A flat patch of helices is an awkward thing to grip. The site here, on a bacterial protein containing a DUF2017 domain, offers no deep pocket. Greasy side chains lie scattered among glutamines, serines, threonines and acids, so a binder has to cover the greasy spots while still satisfying the polar groups between them. The binder is a nanobody, a single small antibody domain that reaches its target mainly through three loops, CDR1, CDR2 and CDR3. Structures and outcomes alike are computed, not measured: each design is judged from a modelled complex and how good its interface looks, and whether any of them really binds is unknown.

Target sequence: MIPFVRRADGVHLGMSSGERGVLTSLTEQLQQVLDGDLSSDPVAARMFPDAYRDDPDASAEFRRWTESDLVAQKTTNASTVHAWLTGARDGAFTSEDEQAWLRCLTDLRLTIADRLGIVDAATEAQSYGADTGVGLRDVYDWLGYVQEHLVETLTSAR

Starting nanobody: QVQLQESGGGLVQPGGSLRLSCIASGRTSRINVMGWFRQVPGKERTFVSGIDIHGGNTYYVNSVKGRFTISRDRAKNTVYLQMNSLKPEDTAVYYCAADSWLLLRTYWGQGTQVTVSS

Predicted structure:
Amino acid sequence: MIPFVRRADGVHLGMSSGERGVLTSLTEQLQQVLDGDLSSDPVAARMFPDAYRDDPDASAEFRRWTESDLVAQKTTNASTVHAWLTGARDGAFTSEDEQAWLRCLTDLRLTIADRLGIVDAATEAQSYGADTGVGLRDVYDWLGYVQEHLVETLTSAR
Amino acid sequence: QVQLQESGGGLVQPGGSLRLSCIASGRTSRINVMGWFRQVPGKERTFVSGIDIHGGNTYYVNSVKGRFTISRDRAKNTVYLQMNSLKPEDTAVYYCAADSWLLLRTYWGQGTQVTVSS
Repeated sequence: MIPFVRRADGVHLGMSSGERGVLTSLTEQLQQVLDGDLSSDPVAARMFPDAYRDDPDASAEFRRWTESDLVAQKTTNASTVHAWLTGARDGAFTSEDEQAWLRCLTDLRLTIADRLGIVDAATEAQSYGADTGVGLRDVYDWLGYVQEHLVETLTSAR
Repeated sequence: QVQLQESGGGLVQPGGSLRLSCIASGRTSRINVMGWFRQVPGKERTFVSGIDIHGGNTYYVNSVKGRFTISRDRAKNTVYLQMNSLKPEDTAVYYCAADSWLLLRTYWGQGTQVTVSS
């Protein structure tokens, strides 16, 4: 499947309705993760690594302030991608659309990588949690393909 | 909120068959996987079988491969477990489960008893 297509007026979304359905589900869940209590979610370390460096004396307040700005940015990116997936936006990508897609795909892959680690680490879990990753590795690999294809499409000759 | 309703359990002789059903209702758009676990009294729930509701890929614990088949009816948000060649060690309460890939949340049914006894 060709997820992005370069035309005369720019890059267009090409995904099938089934593929759009998967990503719609994922972007909606990402928005809920971002709206939730990130301090209790292990994904925060993957999404905000730079916020955990630097000055220990100013750290906690600076980290919270920095994370709030980044959360808003990531939420906006997810909303843009969702709009494309549901047909609220169409046509050619603007530069802002391209960046929102690149960043949202990265956020999705980081979130999935965290959840795959939780699933693997919980292999002896007592509940469905040991198998919450059913199909998730396939989705992770597919999103890797989607992101590589977007980068190739954006960086190829006009 | 997702609600899961199992049916199809019962008493069967060794070598017999049963078909379990699980209907999902509520906010099912967030469900990515459905499956079955089973629990023997005094022991932890264990995975039996699962299905990715988008791609239809199926997964089984080794002890049931070739005997159990998981399937889905996409239009009805229903998952089935066809259990053939049942053995006494398959006796358990079978729970339907549903999960979202990113939300760290699992939904469970109330369970249905399967008893394999001569």

Residues are numbered sequentially along each chain, not by an antibody scheme. In the starting model, the nanobody's CDR3 does much of the work. Its Leu102 sits among the target's Leu26, Gln29, Thr111 and Ile112, while its Trp101 lies against Gly135, Leu136 and Val139. In CDR1, Asn32 hydrogen-bonds to the target's Ser25 and Gln29. This design is the first parent.

The first mutant carries two changes in CDR3, Leu103 to Phe and Leu104 to Val. Together they are strongly disfavored by the calculation, and the parent stays as it was. In the parent, Leu103 rests against the target's Gln29 and Gln32, and Leu104 against Arg115. In the mutant, neither new side chain can be placed with confidence, so there are no reliable new contacts to read. One residue grows and the other shrinks, which may upset a fitted stretch of loop, but the pair doesn't show which change matters more.

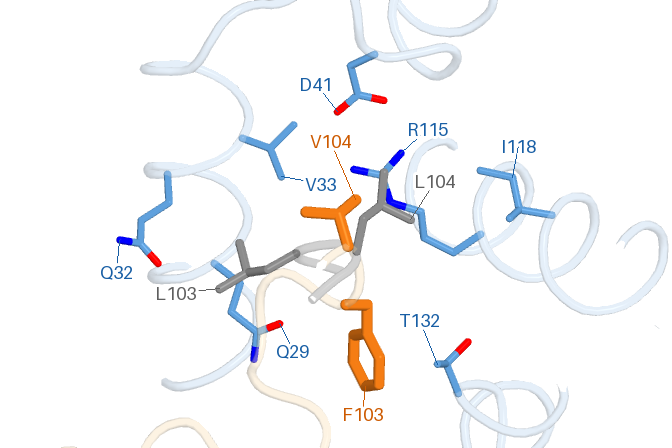
Leu103 to Phe and Leu104 to Val, with the old side chains in gray, the new ones in orange and target residues including Gln29, Gln32 and Arg115 in blue. Only one of the repeated predictions is pictured each time, with dashes for its possible hydrogen bonds; the discussion ignores those that don't recur across predictions.

Next come Arg30 to Ile in CDR1 and Leu102 to Ile in CDR3, made together. The double mutant is predicted to bind more tightly, and both changes carry forward into a new parent. Arg30 hydrogen-bonds to the target's Gln32; Ile30 gives that up and lies against Gln29 instead. Ile102 keeps every contact Leu102 had, including the backbone hydrogen bonds to Gln29 and Arg115. Ser29 and Leu103 of the nanobody also gain backbone hydrogen bonds, to Ser25 and Gln29. Shedding a charged side chain for a greasy one may help here, though this pair alone can't divide the credit.

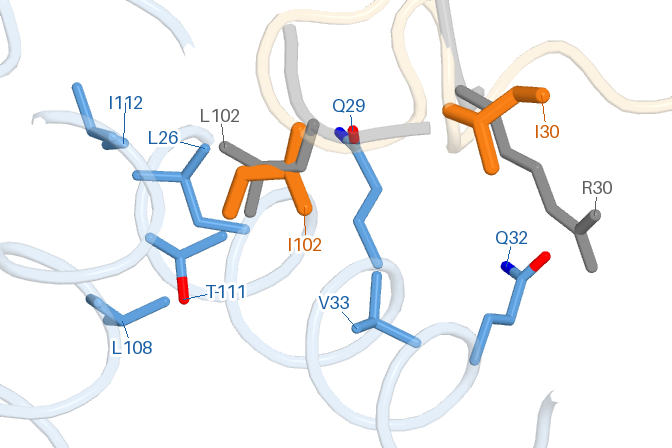
Arg30 to Ile and Leu102 to Ile, shown with target residues including Leu26, Gln29, Gln32, Thr111 and Ile112.

At CDR1 position 32, Asn32 to Gln is predicted to weaken binding, so the parent is kept. Asn32 bonds to both Ser25 and Gln29 of the target. Gln32 holds on to Ser25, reaches the backbone of Val22 and touches Leu26, but loses Gln29. Nearby, the nanobody's Val33 also loses its contact with the target's Val134, while Asp99 picks up Thr132 and the backbone of Gly133. The two side chains carry the same amide group, so the extra length of Gln is the likely culprit: it seems to trade a well-matched pair of bonds for a less useful set.

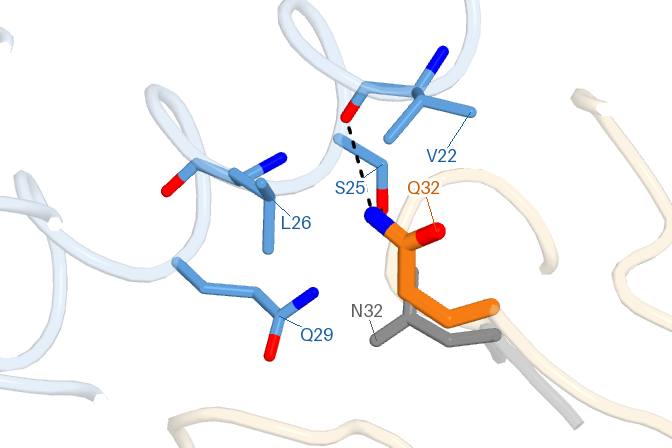
Asn32 to Gln, with the target's Val22, Ser25, Leu26 and Gln29.

In CDR2, His54 to Tyr is predicted to be harmless, with no clear gain, and the parent carries on unchanged. His54 sits against the target's Val22. Tyr54 spreads over Gly21, Val22 and Ser25, and two other nanobody residues, Asp99 and Trp108, pick up contacts with Thr132 and Tyr128. Why this wider contact brings no predicted benefit isn't evident from the model. Both side chains are aromatic rings with some polar character, which may be why one stands in for the other.

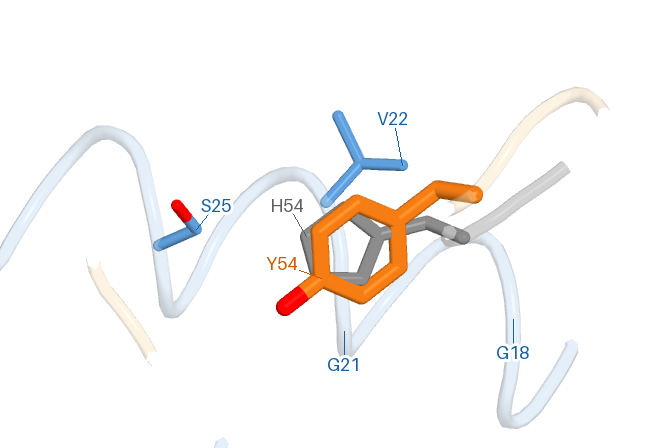
His54 to Tyr, beside the target's Gly18, Gly21, Val22 and Ser25.

One residue along, Gly55 to Phe is favored by the calculation, and Phe55 joins the parent. Glycine has no side chain, and Gly55 makes no steady contact with the target. Phe55 lies against Glu19, Val22 and Trp142. The plain reading is that a large greasy ring covers target surface that was left open before.

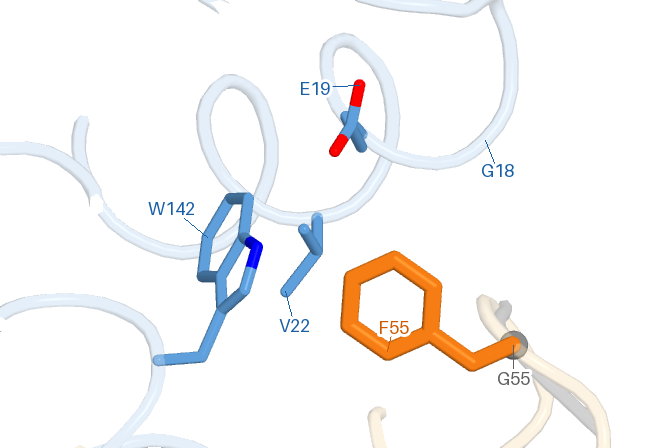
Gly55 to Phe, with the target's Gly18, Glu19, Val22 and Trp142.

Back at position 32, the mutant with Asn32 to Ile is predicted to bind much more weakly, so Asn32 remains. Both of its hydrogen bonds, to the target's Ser25 and Gln29, vanish, and Ile32 has only Leu26 to rest against. The nanobody's Trp101 loses its hydrogen bond to the backbone of Val134 and its contact with Leu26, and Val33 loses Val134. Small gains by Phe37 and His54 don't make up for this. A pure hydrocarbon can't hydrogen-bond, which probably leaves the target's polar groups here unsatisfied.

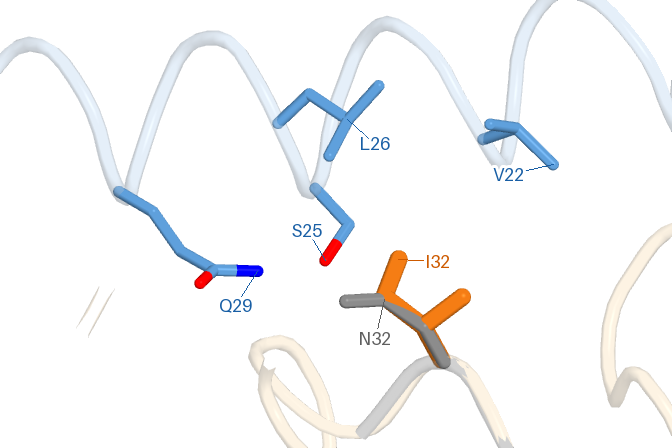
Asn32 to Ile, with the target's Val22, Ser25, Leu26 and Gln29.

Ile102 to Leu, in CDR3, restores the starting residue in the newer background. It makes little difference to predicted binding, and the parent keeps Ile102. Leu102 has the same contacts as Ile102, from Leu26 and Ile112 to the backbone hydrogen bonds with Gln29 and Arg115. Phe47 and Phe55 of the nanobody lose some contacts, while Asp99 and Trp101 gain some. The two side chains are isomers, equal in size and greasiness, so a near tie makes sense. It also hints that the earlier gain with Arg30 to Ile owes more to position 30, although the background has changed since.

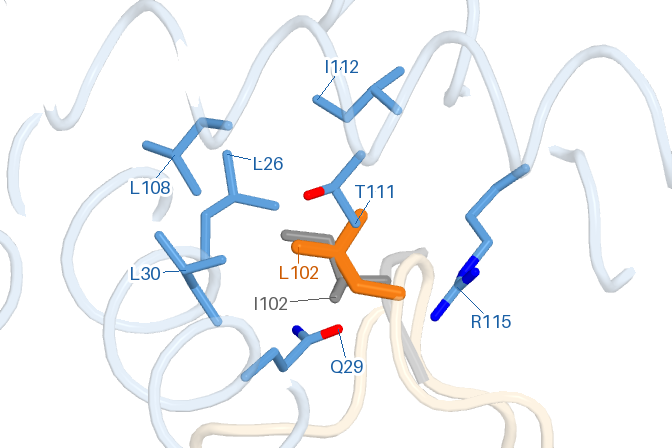
Ile102 to Leu, among the target's Leu26, Gln29, Thr111, Ile112 and Arg115.

The same position is now tried with a polar residue. Ile102 to Thr is predicted to be very harmful, and the parent is retained. Thr102 keeps its backbone hydrogen bond to Gln29 and still touches Gln29 and Thr111, but it loses Leu26, Ile112 and the backbone bond to Arg115. Threonine is smaller and carries a hydroxyl group, so it likely fills this greasy spot poorly.

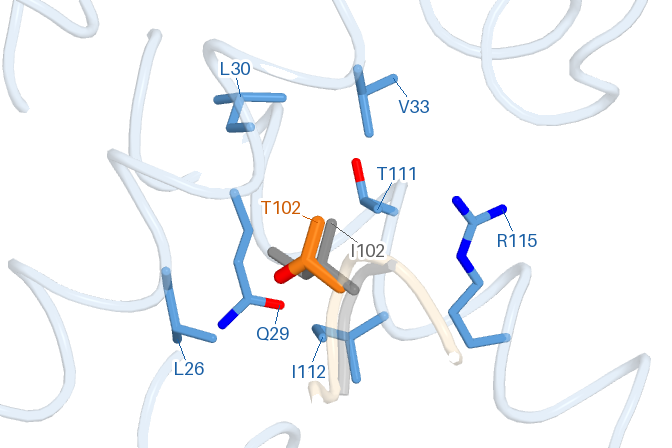
Ile102 to Thr, among the target's Leu26, Gln29, Thr111, Ile112 and Arg115.

Asn32 to Leu and Ile102 to Leu are then made together. The double mutant is disfavored by the calculation, and the parent doesn't change. Leu102 again keeps the contacts of Ile102. Leu32 lies against the target's Val22, Ser25 and Leu26 but has no hydrogen bonds, and Trp101 once more loses Leu26 and the backbone of Val134. Since Ile102 to Leu alone is close to neutral in this same parent, the predicted loss most likely comes from position 32, where another hydrocarbon replaces the amide.

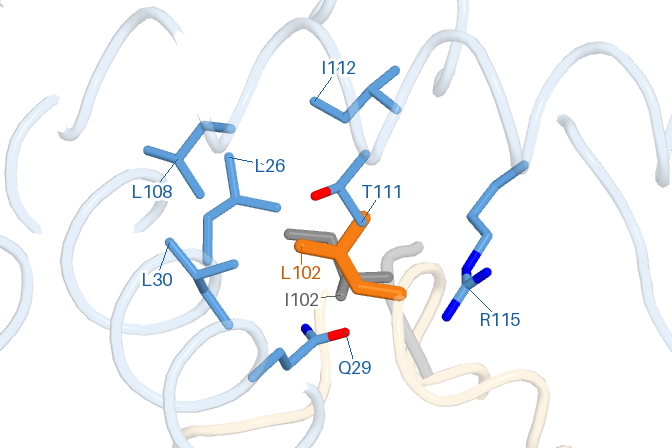
The Ile102 to Leu half of the double mutant, among the target's Leu26, Gln29, Thr111, Ile112 and Arg115.

In CDR3, Asp99 to Ile is predicted to strengthen binding, and Ile99 becomes part of the parent. Asp99 has only a marginal contact with the target's Thr132. Ile99 sits firmly against both Thr132 and Val134. Elsewhere on the nanobody, Phe37 reaches Asp131, His54 adds Gly21, and the backbone of Trp101 bonds to Gln29. A greasy side chain probably suits the neighborhood of Val134 better than a charged one does.

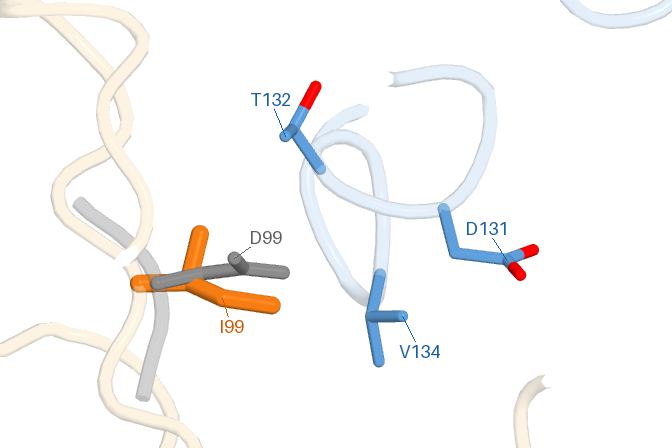
Asp99 to Ile, with the target's Asp131, Thr132 and Val134.

Asn32 to Trp and His54 to Leu are paired in the next mutant, which is predicted to bind far more weakly; the parent stands. The whole nanobody shifts on the target. Trp32 covers Leu26, Leu136 and Val139 and keeps a hydrogen bond to Gln29, but loses Ser25. Leu54 keeps Val22 and loses Gly21. Contacts from Ser29, Ile30 and Val33 disappear, while Phe55 and Tyr59 find new partners. The bulk of tryptophan may be what forces the shift, though this pair can't settle it.

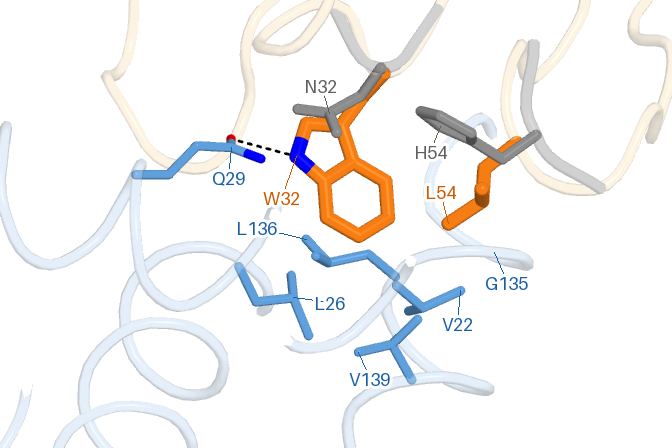
Asn32 to Trp and His54 to Leu, with target residues including Val22, Leu26, Gln29, Leu136 and Val139.

Asn32 to Trp on its own is also strongly disfavored, and the parent keeps Asn32. The pose shifts again. Trp32 lies against Leu26, Leu136 and Val139, this time with no hydrogen bond to either Ser25 or Gln29, and Ile30, Val33 and Phe37 each lose a contact. So tryptophan is enough by itself to cause a large predicted loss, probably because it is too big for the spot. What His54 to Leu adds stays unknown.

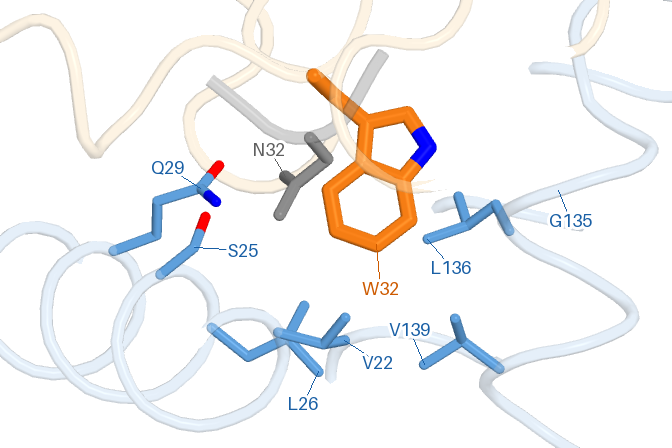
Asn32 to Trp alone, with target residues including Ser25, Leu26, Gln29, Leu136 and Val139.

With Phe55 to Leu in CDR2, predicted binding hardly moves, and the parent keeps Phe55. Leu55 still touches the target's Glu19 and Val22 but no longer reaches Trp142. Leucine is smaller and not aromatic, yet still greasy, which seems to be enough here.

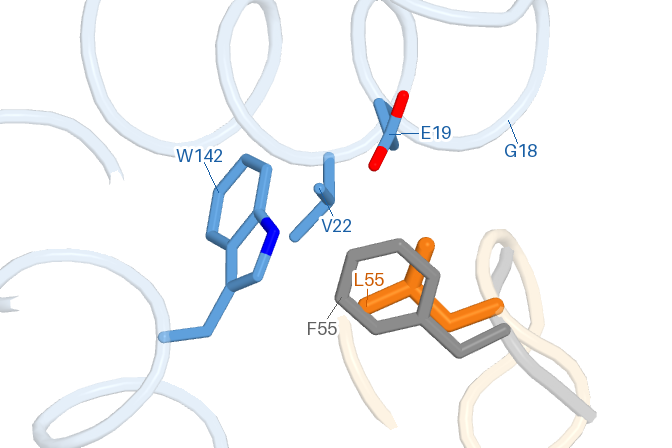
Phe55 to Leu, with the target's Gly18, Glu19, Val22 and Trp142.

Ile31 to Val in CDR1 and Leu103 to Ser in CDR3 come as a pair. The calculation rates this mutant far below the parent, which is left as it is. Position 31 has only a faint contact with Ser25 before and after. Ser103 keeps the backbone hydrogen bond to Gln29 but loses the side-chain contacts with Gln29 and Gln32, and His54 and Trp101 each lose a contact as well. Swapping a greasy side chain for a small polar one is the likelier cause, though neither change is tested alone.

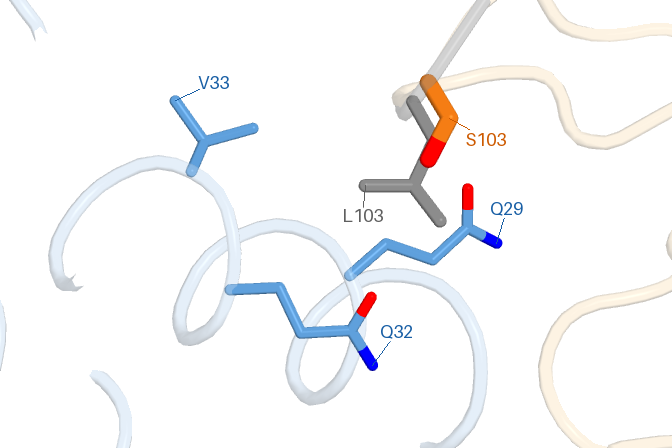
The Leu103 to Ser half of the double mutant, with the target's Gln29, Gln32 and Val33.

Ser29 to Thr, in CDR1, is predicted to be harmless, and the parent keeps Ser29. Both residues make a backbone hydrogen bond to the target's Ser25 and a side-chain hydrogen bond to Glu28. Threonine has the same hydroxyl group plus one methyl, and that methyl seems to cost nothing and gain nothing.

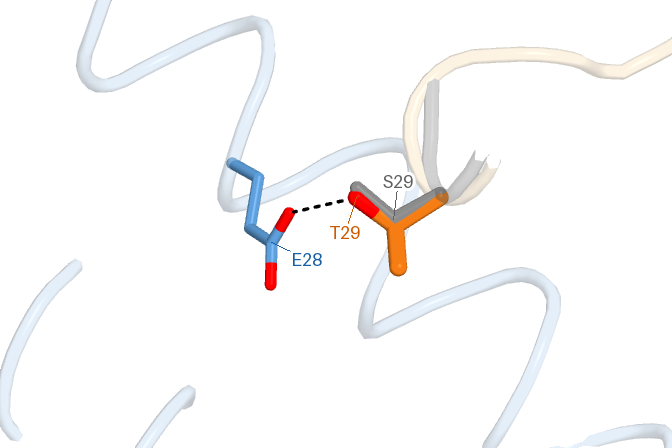
Ser29 to Thr, beside the target's Glu28.

His54 to Tyr and Phe55 to Leu are combined in CDR2. Predicted binding is about level with the parent, which again stays the same. Tyr54 adds Ser25 to the Gly21 and Val22 contacts of His54, Leu55 gives up Trp142, and Tyr59 gains a contact with Asp138. Each change is close to neutral alone, and the pair behaves the same way, as expected if this edge of the site tolerates modest swaps between bulky side chains.

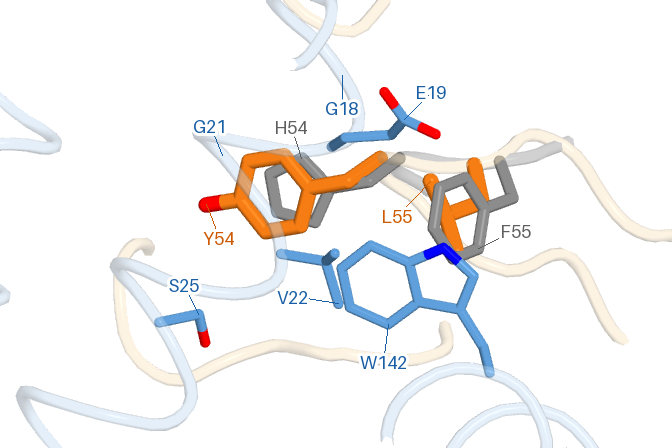
His54 to Tyr and Phe55 to Leu, with target residues including Glu19, Gly21, Val22, Ser25 and Trp142.

That leaves the last parent as the best design overall. It differs from the start by Arg30 to Ile, Gly55 to Phe, Asp99 to Ile and Leu102 to Ile, and it is predicted to bind far more tightly.

Best design: QVQLQESGGGLVQPGGSLRLSCIASGRTSIINVMGWFRQVPGKERTFVSGIDIHFGNTYYVNSVKGRFTISRDRAKNTVYLQMNSLKPEDTAVYYCAAISWILLRTYWGQGTQVTVSS

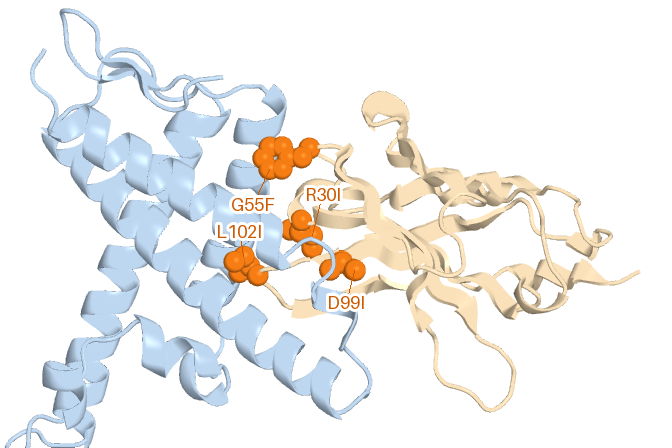
The whole final complex, with the target in pale blue, the nanobody in pale orange and the side chains that differ from the start as orange spheres.

What does this target want from a binder? The predictions favor a greasy CDR3 around a precise polar contact in CDR1. Position 102 needs a branched hydrocarbon, either Ile or Leu, among Leu26, Thr111 and Ile112; Thr is a poor substitute. Position 99 does better with Ile than with Asp beside Thr132 and Val134. Leu103 looks worth keeping, although both mutants that alter it also carry a second change.

Position 32 is the strictest. Asn bonds to Ser25 and Gln29 together, and no replacement tried there keeps both bonds: Gln, Ile and Trp are all predicted to weaken binding, and Leu very likely does too. In CDR2, position 55 wants a sizeable greasy side chain over Glu19 and Val22, with Phe and Leu about equal, while position 54 accepts His or Tyr. Ser or Thr serves equally well at position 29, facing Glu28. At position 30, Ile looks better than Arg, but that rests on a paired change. The things to avoid, then, are bulk or pure hydrocarbon at position 32, a small polar residue at position 102, and an empty position 55.